Student: The target is a leucine rich repeat (LRR) protein from Streptosporangiaceae, possibly just one domain of it: MINSVVDFLALRFSDNPSDYRRAARESAPLEVWRELVRHHPEAHFWVAHNKTVPVEILHELSSSSDWRTRLMVASKNKATREILDILARDSHEAVRQVVAGHHNTSIEVLEVLCGDEWDQIRNAAQENLDSRNAIENIRD

The starting minibinder is: GIEEALRFLFEDPVARELLREAFQAAKRGDEKRLERYLRALIRYVERKGVVDSEVIEVLFENPEAFMERYGVTEREFEYVLQILFKVVESE

Folding the sequences together gives this model.
């Protein structure tokens, strides 16, 4: 378990692969994650990358200035509908494309993304909708 | 370090071939193969003691090197990152 901000930063920014693995996989108290998000923007991506990071922290990171961080947040299997609603309007098309393909994205958001300016996003949203309709028809 | 991971990715015969195939799939828009090659790459480098965060950081620190080496645009490079993050999250 990572018990402090200093410990997380030391692990993540060391030259040792085993330290990187710990930073990516170990849990930390919620207060440690909050401090990293609020005061250590250089760590935002690596906080989002951590396998144990709570959804509340991912929600905070959905407004990170770093588009790679927002892309990582959108890529989380546990990204909530609320997070995906925010990221569906992201300025970066790669983020919107991941939202368009995400299993938690709402039908309403997918319908909006079917009108996106980029073909790849429109196609991803339509494929997701088609998959949802196929499942819904089976349940009916 | 990052320089050592970069050298490994460019010089190891298996890693460099998987990377080359992944970037070629990205150029074609072939998401299924891109994902397959990136997943194989991540599994291979883990067996060699390279963690996925090192692969990610090498790409972050050297975007121009990868774009030049594989003849890809910035959008194609970003597409590789997009699918890599999907792979990393599923592993």
């Amino acid at each position: 378990m990572i018990n402090s901000v200093v410990d997380f930063l030391a692990l993540r920014f060391s030259d040792n692969p085993s330290d990187y693995r710990r930073a990516a996989r170990e849990s930390a108290p919620l207060e440690v994650w909050r401090e990293l998000v609020r005061h250590h923007p250089e760590a935002h991506f690596w906080v989002a990358h951590n396998k144990t990071v709570p959804v509340e922290i991912l929600h905070e990171l959905s407004s990170s200035s770093d588009w790679r961080t927002r892309l990582m947040v959108a890529s989380k299997n546990k990204a909530t509908r609320e997070i995906l609603d925010i990221l569906a309007r992201d300025s970066h098309e790669a983020v919107r494309q991941v939202v368009a393909g995400h299993h938690n994205t709402s039908i309403e958001v997918l319908e909006v993304l079917c009108g996106d300016e980029w073909d790849q996003i429109r196609n991803a949203a339509q494929e997701n909708l088609d998959s949802r309709n196929a499942i819904e028809n089976i349940r009916d | 370090g990052i320089e050592e991971a970069l050298r490994f990715l460019f010089e190891d015969p298996v890693a460099r071939e998987l990377l080359r195939e992944a970037f070629q799939a990205a150029k074609r828009g072939d998401e299924k193969r891109l994902e397959r090659y990136l997943r194989a790459l991540i599994r291979y480098v883990e067996r060699k003691g390279v963690v996925d965060s090192e692969v990610i950081e090498v790409l972050f620190e050297n975007p121009e090197a990868f774009m030049e080496r594989y003849g890809v645009t910035e959008r194609e490079f970003e597409y590789v990152l997009q699918i890599l993050f999907k792979v990393v999250e599923s592993e």

Tutor: All structures and binding outcomes here come from computational prediction rather than measurement.

Student: Does E54M, in the binder's helix 4, leave it binding better or worse than the starting design?

Tutor: Better, by prediction. Both side chains pack against the target's P17 and Y20, but methionine probably suits those rings better than a charged carboxylate does. The gain comes despite a lost salt bridge between binder R75 and target E93. This variant becomes the template, the best design so far, on which the next replacement is made.

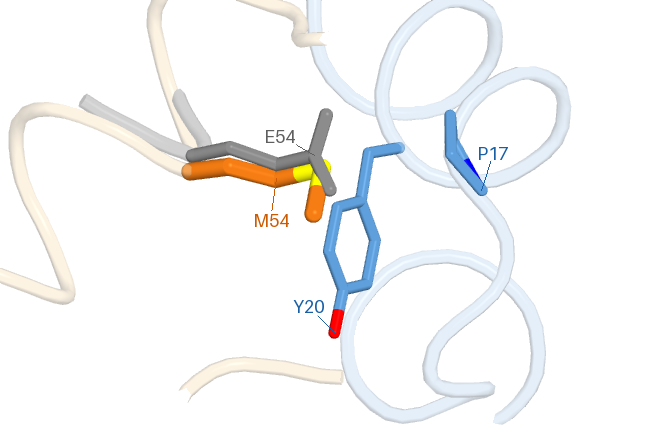
E54M beside target P17 and Y20, with the old side chain gray, the new one orange and target residues blue. Each close-up shows one of several predicted models, with close polar atoms joined by dashes; some don't hold up in repeat predictions, and the text doesn't count them.

Student: Does E57W, in the same helix, improve complementarity with the target?

Tutor: No, predicted binding worsens greatly. Glutamate forms a salt bridge with target R12 and rests against W46. Tryptophan touches the target's R12, F13, Y20 and W46 but cannot pair with the charge, and binder S53 loses contact with W46. The extra surface apparently cannot make up for that, so the template stays.

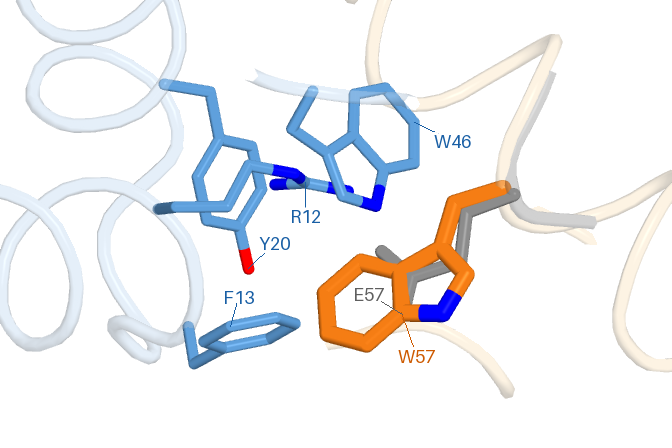
E57W with target R12, F13, Y20 and W46.

Student: Is S53L, also in helix 4, likely to strengthen binding?

Tutor: No, it probably weakens it a great deal. Serine sits against target W46, whereas leucine meets Y20. The binder's E46 loses its salt bridge with target R21, and its V51 leaves Y20 and R21. This suggests that the larger side chain displaces its neighbours.

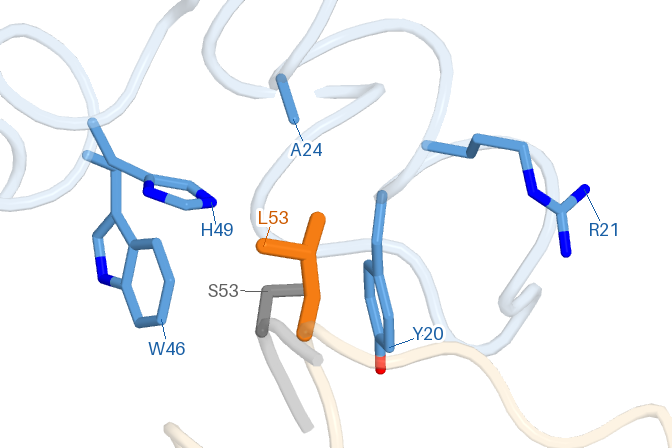
S53L with target Y20, R21, A24, W46 and H49.

Student: Does V88D, in binder helix 6, make the association less stable?

Tutor: Yes, far less stable in the model. Aspartate keeps valine's backbone hydrogen bond to target K51 and adds packing and a hydrogen bond with H49. However, binder D52 loses its own bond to H49, and binder S53 and E89 lose packing on target W46 and M72, respectively. A charge here may be costly to bury, or may compete for H49.

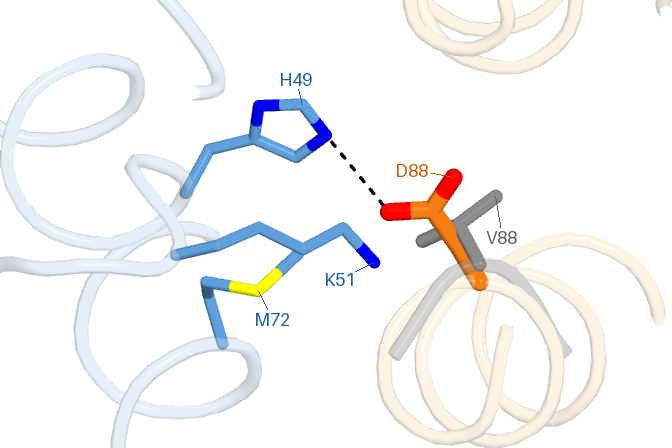
V88D with target H49, K51 and M72.

Student: Is the binder better or worse off with F85Y, in the same helix?

Tutor: Much worse off, the prediction says. Either ring packs against the target's F45, L71 and M72, and polar contacts elsewhere are both gained and lost. The contacts alone don't explain the drop, but tyrosine's hydroxyl may be poorly accommodated in this nonpolar patch.

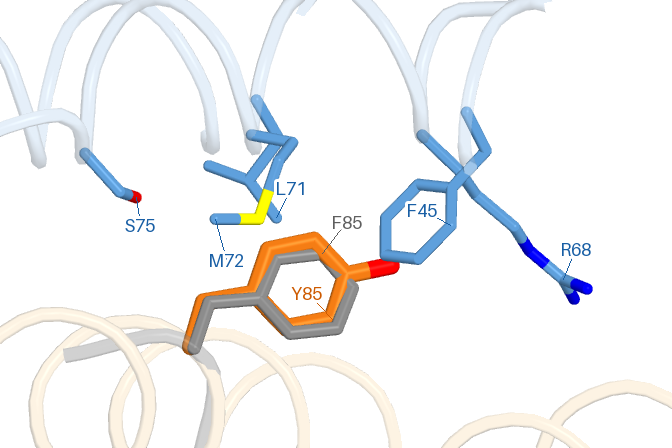
F85Y with target F45, R68, L71, M72 and S75.

Student: Does D52S, in helix 4, give a better fit to the target?

Tutor: No, predicted binding is essentially unchanged, and the template stays. Aspartate hydrogen-bonds to target H49, while serine makes no steady contact. That bond seems dispensable, although gains elsewhere, including the return of binder R75's salt bridge to target E93, may offset its loss.

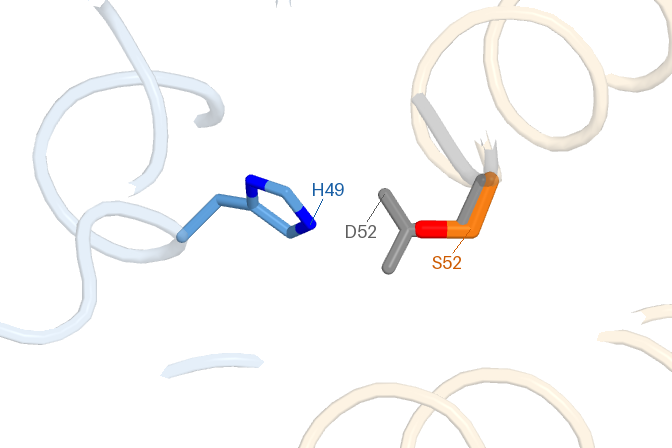
D52S with target H49.

Student: Should we expect stronger binding from V51L, in the loop before helix 4?

Tutor: No, it is probably neutral. In the template, valine lies against the target's P17, Y20 and R21, and leucine meets the same residues. The extra carbon seems to add nothing useful.

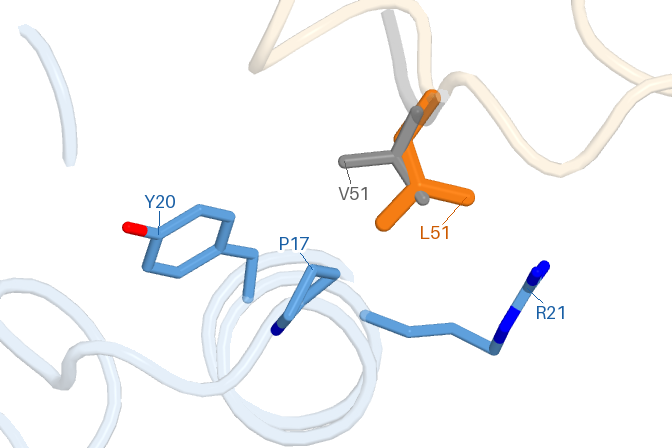
V51L with target P17, Y20 and R21.

Student: Does V51P, at that same position, destabilize the complex?

Tutor: No, the predicted association becomes more stable. Proline keeps the packing on target P17 and R21 but gives up Y20, which now hydrogen-bonds to binder E57. Backbone hydrogen bonds also appear from binder I2 to target D15 and from binder G49 to target R21. Since leucine makes no difference, the benefit plausibly comes from proline restricting the loop's shape. The template now carries E54M and V51P.

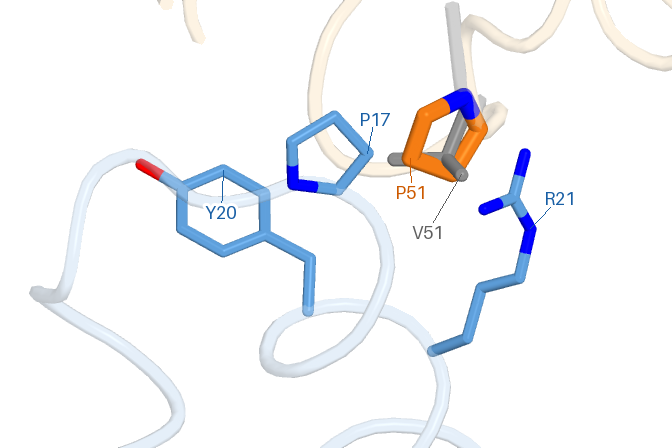
V51P with target P17, Y20 and R21.

Student: Tell me whether Q82M, in helix 6, binds better or worse than this template.

Tutor: Neither; predicted binding looks about equal. Glutamine packs against the target's L71, Q97 and V98. Methionine keeps these and also reaches A94, but a more hydrophobic side chain apparently earns nothing here.

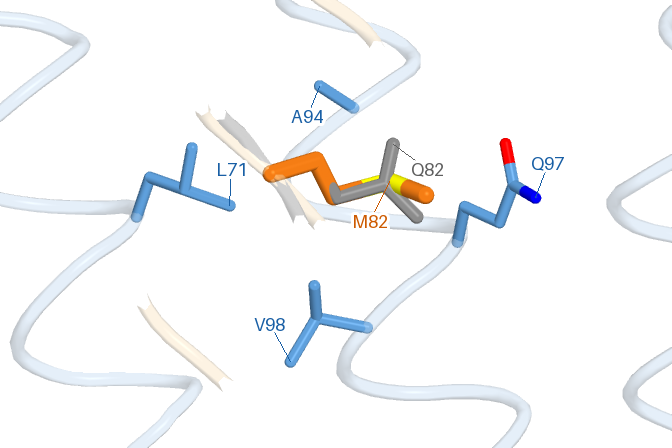
Q82M with target L71, A94, Q97 and V98.

Student: Does D52Y, back in helix 4, improve complementarity?

Tutor: No, modelled binding worsens. Tyrosine hydrogen-bonds to target H49, as aspartate does, and packs against it too. But binder I2 and G49 lose their backbone bonds, and binder M54 leaves target P17. Given that serine is tolerated, the bulky ring may be shifting this part of the binder.

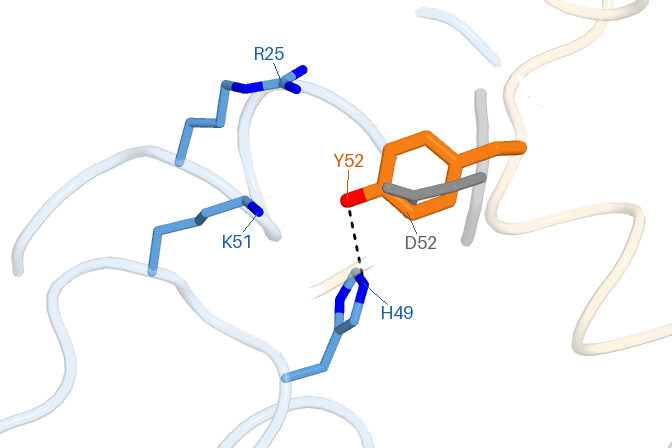
D52Y with target R25, H49 and K51.

Student: Is V50A, in the loop just before it, likely to tighten binding?

Tutor: No, it probably weakens it. Valine and alanine both only graze target R21. Yet binder E46 loses its salt bridge to R21, and the binder's I2 and M54 lose contact with target D15 and P17, respectively. Valine may support the loop from within the binder.

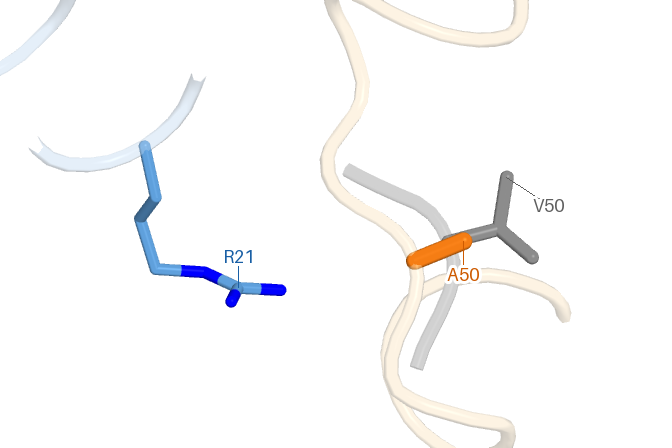
V50A with target R21.

Student: Does E31R, in binder helix 3, make the association less stable?

Tutor: No, computed stability is about the same. Glutamate only brushes target Q97, and arginine has no steady partner. The position is probably too peripheral for a charge reversal to matter.

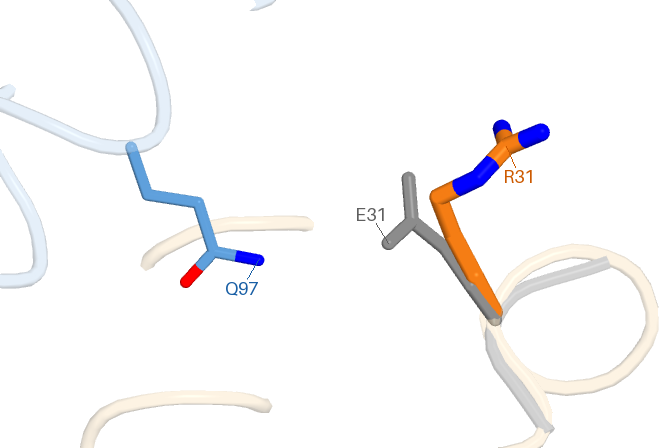
E31R with target Q97.

Student: Does the loop replacement G49N leave binding better or worse?

Tutor: Neither, according to the prediction. Glycine hydrogen-bonds to target R21 through the backbone. Asparagine also bonds to R21 and adds packing on P17, which looks like an even trade.

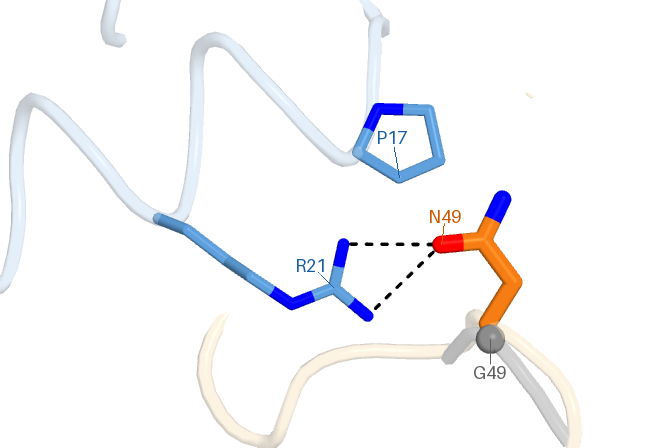
G49N with target P17 and R21.

Student: Does V88A, in helix 6, make the surfaces more complementary?

Tutor: No, predicted binding is much the same. The hydrogen bond to target K51 comes from the backbone, so alanine keeps it. Valine's bulk seems unnecessary, which supports the idea that aspartate's problem is its charge.

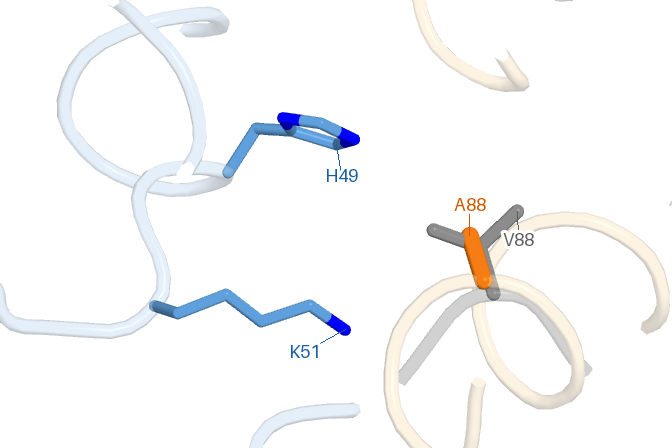
V88A with target H49 and K51.

Student: Is E89L, next along the helix, likely to strengthen binding?

Tutor: No, it is expected to weaken it. Leucine preserves glutamate's packing on the target's M72, S75 and K76, but loses the salt bridge with K76, which is the likeliest cause. Binder G49's backbone bond to target R21 also goes.

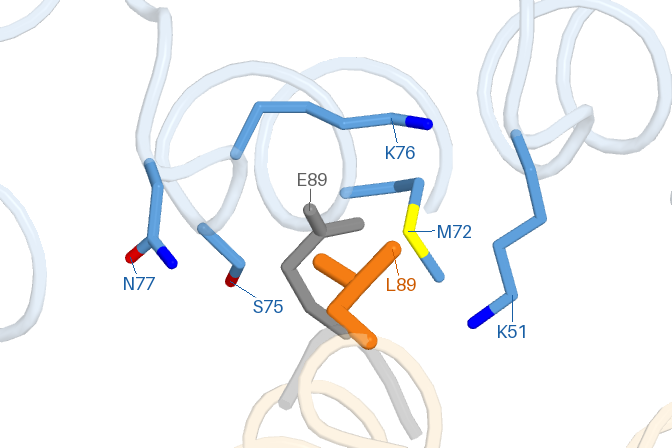
E89L with target K51, M72, S75, K76 and N77.

Student: Does Q82A, also in helix 6, make the complex less stable?

Tutor: No, modelled stability is about the same. Alanine retains glutamine's contact with target L71 but loses Q97 and V98, while binder Y79 now packs on Q97. With methionine also neutral, this position seems to ask little of its side chain.

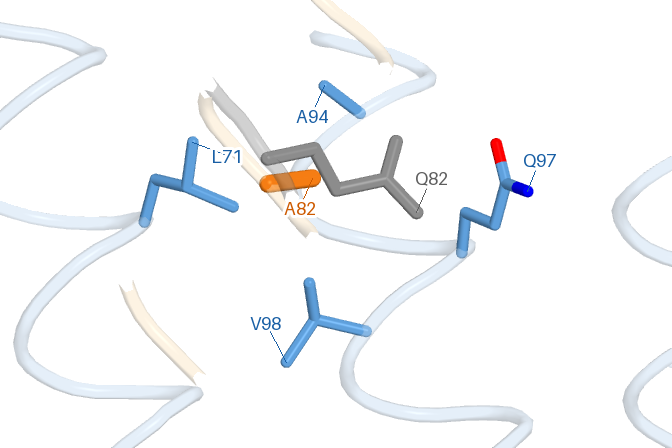
Q82A with target L71, A94, Q97 and V98.

Student: Which design comes out best overall?

Tutor: The template carrying E54M and V51P, which has a confidently modelled interface and is predicted to bind far better than the start. Its sequence is: GIEEALRFLFEDPVARELLREAFQAAKRGDEKRLERYLRALIRYVERKGVPDSMVIEVLFENPEAFMERYGVTEREFEYVLQILFKVVESE

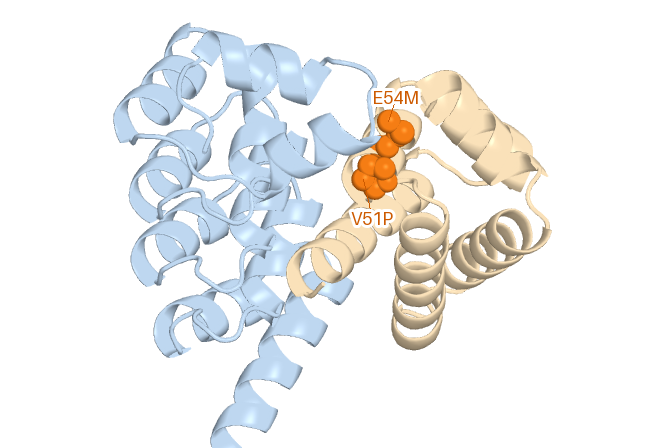
The whole final complex, with the target pale blue, the binder pale orange and the side chains that differ from the start as orange spheres.

Student: So what does this target want from a binder?

Tutor: The predictions favor a nonpolar centre flanked by acidic side chains that pair with the target's basic ones. Binder helices 4 and 6 carry most of the interface. I56 and F60, which are not varied here, cover target F45 and W46, while F85 meets F45, L71 and M72. Around them, binder E57 pairs with target R12, E89 with K76, and the untested E46 with R21.

Near target P17, the predictions favor methionine at binder position 54 and proline at 51, with valine kept at 50. They also favor a small side chain at 53 and a small, uncharged one at 88. Binder positions 31, 49 and 82 tolerate the alternatives tried.

The changes to avoid are a large side chain at 52 or 53, a hydroxyl on the ring at 85, aspartate at 88, and hydrophobic replacements for the glutamates at 57 and 89. Touching more of the target does not by itself improve predicted binding, especially when neighbouring contacts are lost in exchange.